# Fitting a nanobody to a bacterial Aha1-like protein

A tyrosine sits beside a pair of prolines in a loop of our target, a bacterial Activator of Hsp90 ATPase homologue 1/2-like C-terminal domain-containing protein. The binder facing it is a nanobody. Every complex here is a computed model, and every binding outcome is predicted rather than measured.

Target: MNEYVQGKDVRVQVTVGAPVERAFQVFTEQAHRWWPAPYRIGAGGERTDLVIEPKPGGRWYEVTDDGAECAWGTVLEWDAPHHLALSWAITPAFRPETDGAKASRVDVAFTADGPNRTVVTLVHSGLERHGSGWEQARDALAADGAWPGVLGSYAAVTDAV

Starting nanobody: QVQLVESGGGVVQAGGSLRLSCAASGSNFKIFAMAWYRQAPGNVRRLVAAILEALGIINYEDSVRGRFTISRDNAENTVSLQMNSLKPEDTAIYYCNVFSFNLRSGRPGSSWGQGTQVTVSS

Numbering runs sequentially along each chain, without an antibody scheme. Each step changes the working design, the best so far.

## 1. P108G

Problem: Pro108 in the binder's CDR3 rests against target helix residues Gly152 and Ser153. With P108G, which way would binding move?

Solution: Upward, the prediction says. Gly108 forms a backbone-to-backbone hydrogen bond with target Gly152, probably because glycine offers the NH that proline lacks and lets the chains draw close. Binder Arg107 also gains contacts with target Thr15 and Ala155. P108G joins the working design.

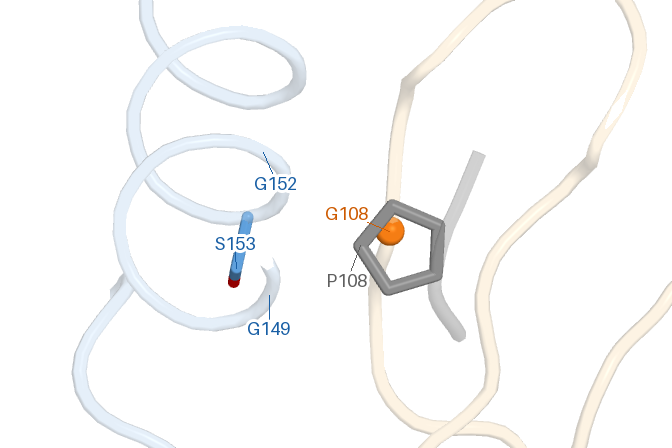
P108G near target Gly149, Gly152 and Ser153, with the old side chain gray, the new orange and target residues blue. Each close-up shows one of several predicted models, with close polar atoms joined by dashes; the text goes by what most predictions agree on, which may be fewer bonds.

## 2. F32Y

Problem: Binder Phe32, in CDR1, lies against target Asp144, Gly145 and Gly149. What would you expect from F32Y?

Solution: Expect weaker binding. Tyrosine keeps the first two contacts but loses Gly149. Its hydroxyl may make the ring too large for this spot. Phe32 stays.

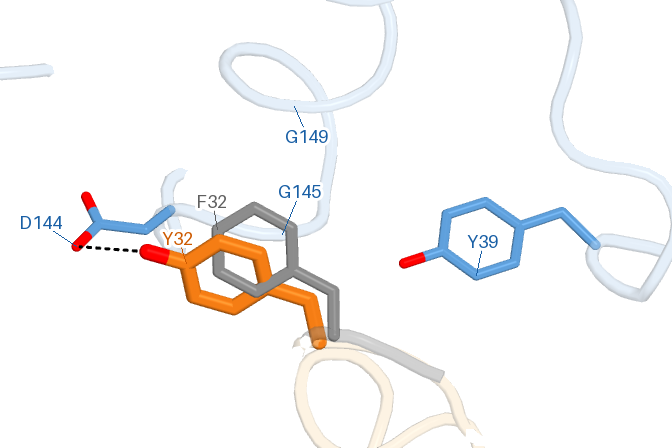
F32Y with target Tyr39, Asp144, Gly145 and Gly149.

## 3. G106S

Problem: Binder Gly106, in CDR3, only grazes target Gly152. How does G106S look?

Solution: Unremarkable, with predicted binding about unchanged. Serine is just as peripheral, so its hydroxyl seems to find no partner. Gly106 stays.

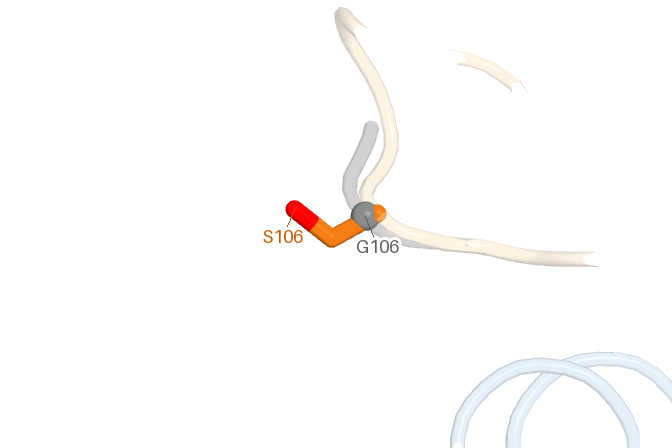
G106S, with no target residue near enough to draw.

## 4. A50S

Problem: Binder Ala50, in CDR2, brushes target Pro38. Should A50S count as a gain-of-binding variant?

Solution: No, it is predicted to be neutral. Serine makes no consistent target contact, suggesting that this position contributes little. Ala50 stays.

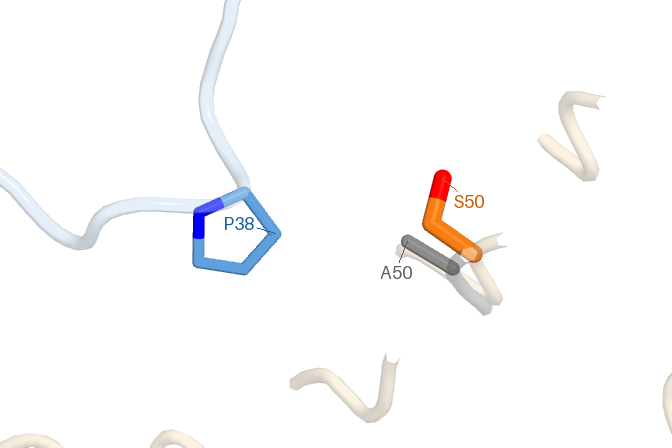
A50S beside target Pro38.

## 5. F32L

Problem: Binder Phe32 spans target Asp144, Gly145 and Gly149. Can F32L out-bind the working design?

Solution: Yes, in the model it can. Leucine keeps Asp144 and Gly145 and gives up Gly149, just as tyrosine does, so contacts alone don't explain their opposite outcomes. A smaller aliphatic group may simply sit more comfortably against the target's backbone. F32L is carried forward.

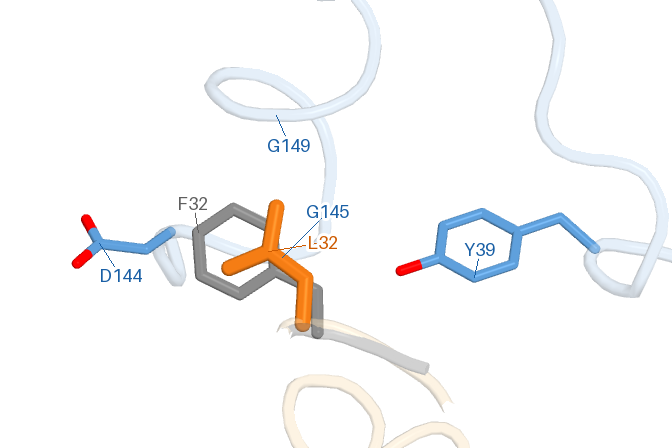
F32L with target Tyr39, Asp144, Gly145 and Gly149.

## 6. G108L

Problem: Binder Gly108 hydrogen-bonds to the backbone of target Gly152. Would G108L raise or lower binding?

Solution: Lower it sharply, by prediction. Leucine touches target Gly149, but the hydrogen bond disappears, and binder Leu32, Ala33 and Phe99 each lose a contact. The side chain probably wedges the surfaces apart. Gly108 stays.

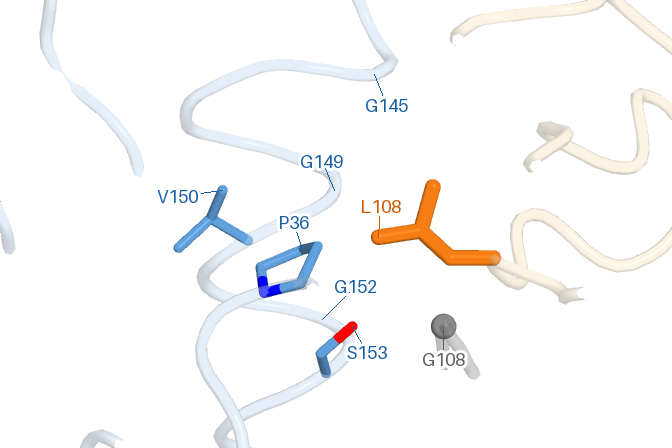
G108L with target Pro36, Gly149, Gly152 and Ser153.

## 7. F99W

Problem: Binder Phe99, in CDR3, bridges target Pro36 and Tyr39 in the loop and Gly149 and Ser153 in the helix. Where would F99W take binding?

Solution: Far downward, the model predicts. Tryptophan still touches Pro36 and Ser153, even hydrogen-bonding to the serine, but loses Tyr39 and Gly149. The double ring seems too large to seat between loop and helix. Phe99 stays.

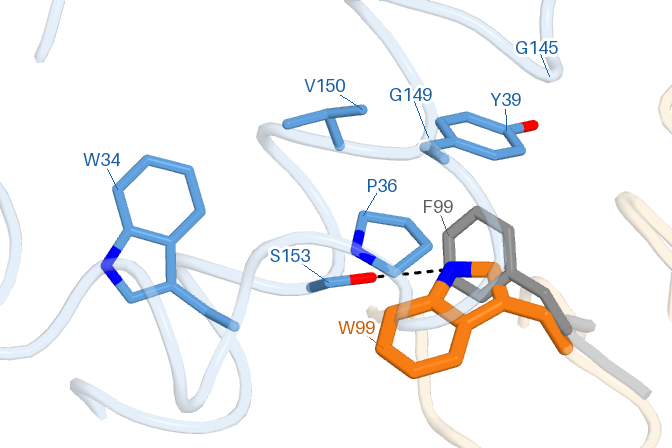
F99W among target Pro36, Tyr39, Gly149 and Ser153.

## 8. A54V

Problem: Binder Ala54, in CDR2, touches target Gly145. What should we expect from A54V?

Solution: Expect roughly unchanged binding. Valine additionally reaches target Ala146, while binder Ala33 and Leu52 lose target Tyr39 and Pro38, respectively. Gains and losses may cancel. Ala54 stays.

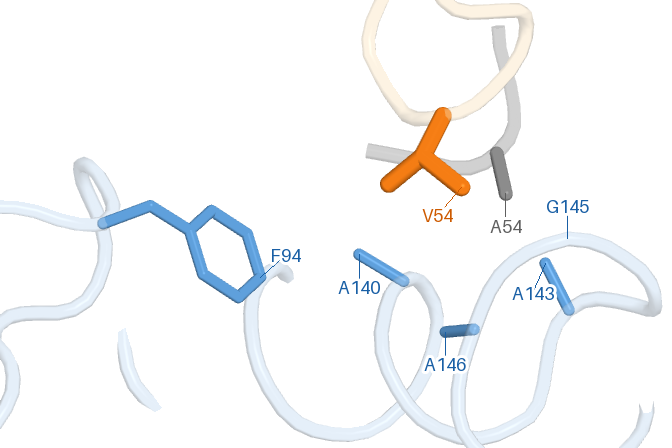
A54V near target Phe94, Gly145 and Ala146.

## 9. L52F

Problem: Binder Leu52, in CDR2, nestles against target Pro38 and Tyr39. How does L52F look?

Solution: Very poor; predicted binding deteriorates badly. Phenylalanine keeps both partners, but binder Ala54 loses target Gly145 and binder Leu55 loses target Phe94. The rigid ring may push the rest of CDR2 out of place. Leu52 stays.

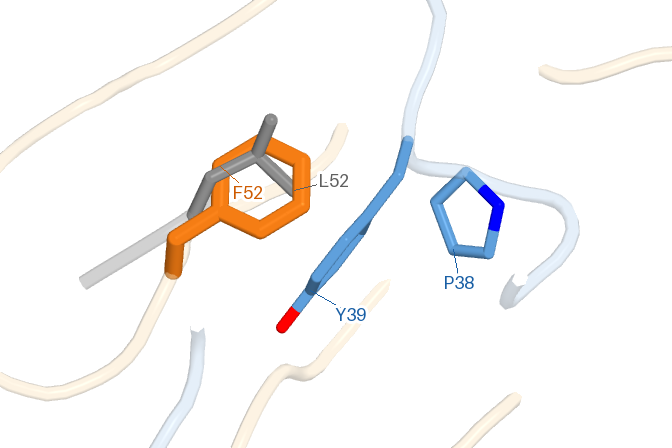
L52F against target Pro38 and Tyr39.

## 10. F99L

Problem: Binder Phe99 contacts target Pro36, Tyr39, Gly149 and Ser153. Is F99L a gain-of-binding variant?

Solution: No, it is predicted to lose binding. Leucine holds the loop pair but no longer reaches the helix. With tryptophan also worse, phenylalanine appears to be the size that spans both, and it stays.

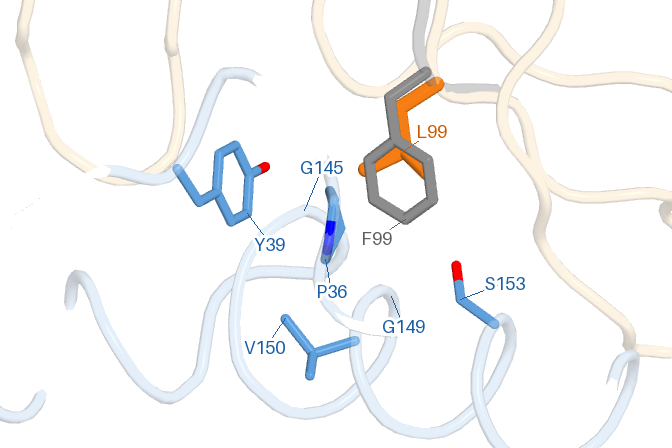
F99L among target Pro36, Tyr39, Gly149 and Ser153.

## 11. R107W

Problem: Binder Arg107, in CDR3, forms a salt bridge with target Asp159, hydrogen-bonds to the target's Thr15 backbone and lies along its Ala155 and Ala156. Can R107W out-bind the working design?

Solution: No, the prediction has it falling far short. The model cannot place tryptophan reliably, so its contacts are unknown. Losing arginine's charge and flexible reach is a likely cause. Arg107 stays.

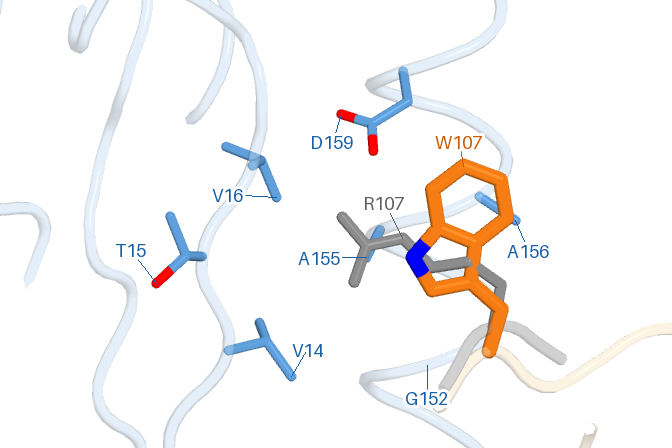
R107W near target Thr15, Ala155, Ala156 and Asp159.

## 12. N97W

Problem: Binder Asn97, at the base of CDR3, just skims target Pro38. Would N97W raise or lower binding?

Solution: Raise it, according to the model. Tryptophan covers target Pro36 and Pro38, and binder Arg46 gains contact with target Glu46. Aromatic faces stack well on prolines, and this one probably fills space that asparagine leaves empty. N97W joins the working design.

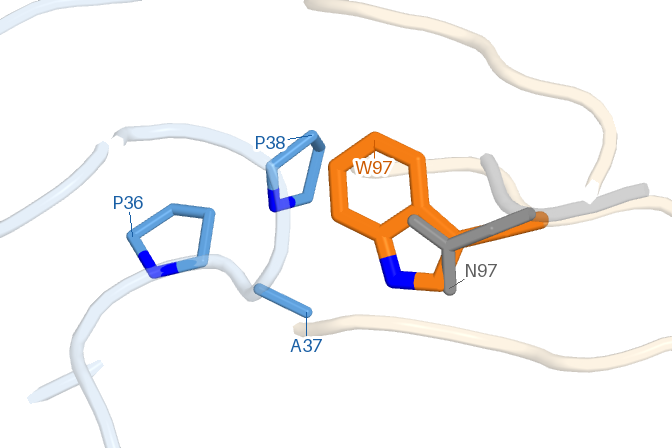
N97W beside target Pro36, Ala37 and Pro38.

## 13. L55I

Problem: Binder Leu55, in CDR2, leans on target Phe94. Which way would binding move with L55I?

Solution: Probably nowhere; the prediction stays about flat. Isoleucine meets the same ring, suggesting that hydrophobic bulk matters more here than branching. Leu55 stays.

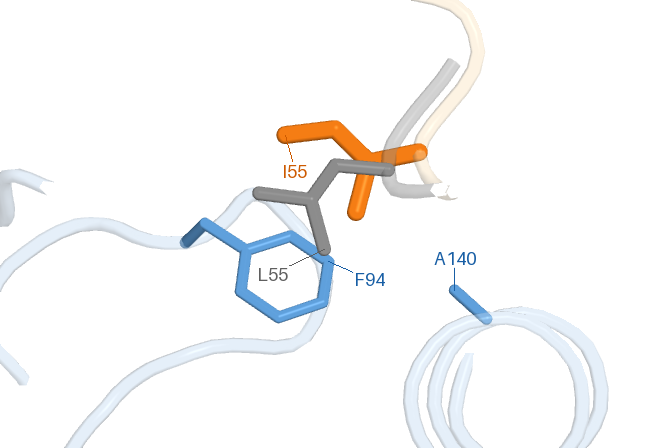
L55I near target Phe94 and Ala140.

## 14. L52H

Problem: Binder Leu52 sits against target Pro38 and Tyr39. What would you expect from L52H?

Solution: Expect weaker binding. Histidine retains both partners, so the contacts don't explain the drop. Like phenylalanine, its flat ring may fit less well than leucine's branched tip. Leu52 stays.

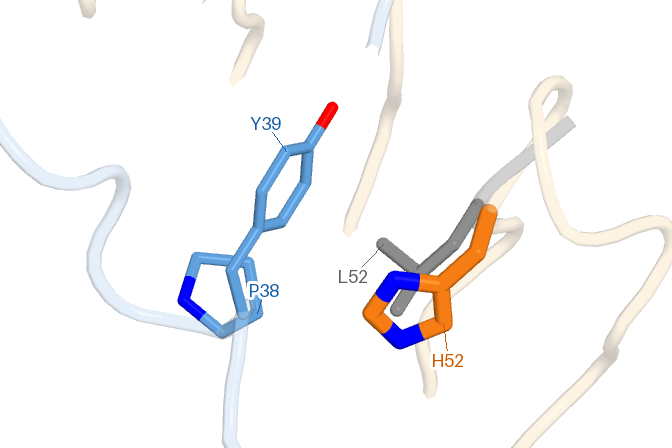
L52H against target Pro38 and Tyr39.

## 15. G108L

Problem: Binder Gly108 still hydrogen-bonds to target Gly152. How does G108L look with binder Trp97 present?

Solution: Very poor; predicted binding again drops steeply. Leucine now touches Gly152 but loses the hydrogen bond. Binder Arg107 loses its bond to target Thr15, and binder Phe99 slips off target Tyr39. Crowding remains the likely cause, and Gly108 stays.

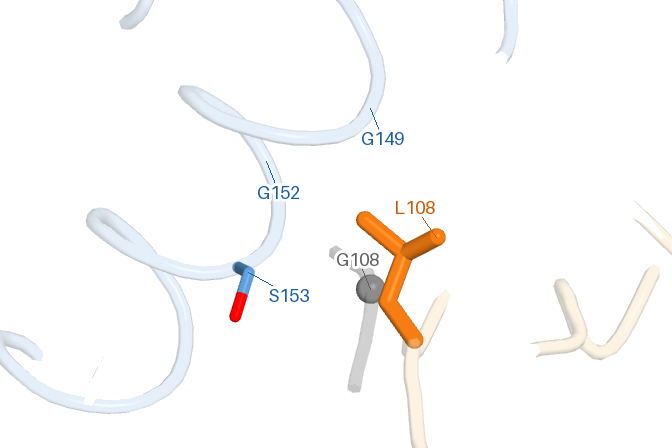
G108L with target Gly149, Gly152 and Ser153.

## 16. W97Y

Problem: Binder Trp97 covers target Pro36 and Pro38. Should W97Y count as a gain-of-binding variant?

Solution: No, it is predicted to be neutral. Tyrosine keeps Pro38 and trades Pro36 for target Ala37, hydrogen-bonding to its backbone. Either aromatic seems to suit this loop. Trp97 stays.

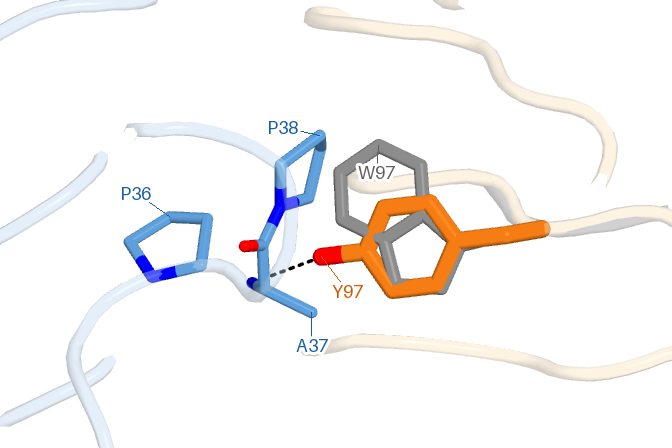
W97Y beside target Pro36, Ala37 and Pro38.

## What this target wants

The best design carries F32L/N97W/P108G. It is predicted to bind far better than the starting nanobody, with a confidently modelled interface.

Final nanobody: QVQLVESGGGVVQAGGSLRLSCAASGSNFKILAMAWYRQAPGNVRRLVAAILEALGIINYEDSVRGRFTISRDNAENTVSLQMNSLKPEDTAIYYCWVFSFNLRSGRGGSSWGQGTQVTVSS

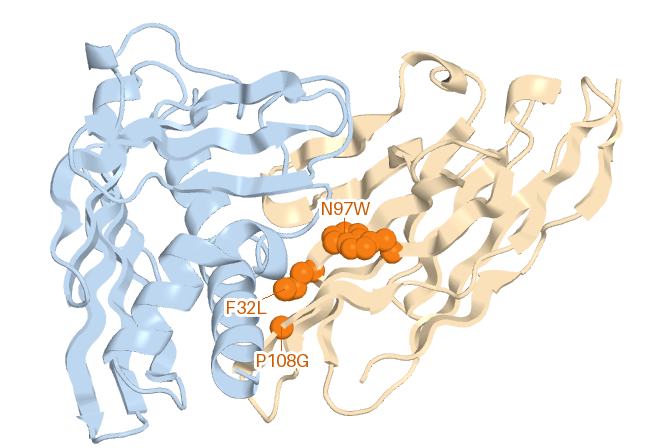
The whole final complex, target pale blue and binder pale orange, with side chains changed from the start as orange spheres.

Along the target's helix, the predictions favor glycine at binder position 108 for a close backbone hydrogen bond, and arginine at 107 to reach target Asp159. Phenylalanine at binder 99 links that helix to the proline-rich loop. The loop itself favors tryptophan or tyrosine at binder 97 and leucine at 52, while leucine at binder 32 suits target Asp144 and Gly145.

Target Phe94 accepts leucine or isoleucine at binder 55 and also touches binder Ile57. Binder Lys30 and Arg46 form salt bridges with target Asp144 and Asp65, though these steps never vary them. Binder positions 50, 54 and 106 tolerate the small changes tried, without benefit.

The predictions argue against rings at binder 32 and 52, proline or leucine at 108, tryptophan at 107, and a larger or smaller side chain at 99. Added bulk is favored at 97, where the original residue hardly reaches the target, and disfavored where the fit is already close.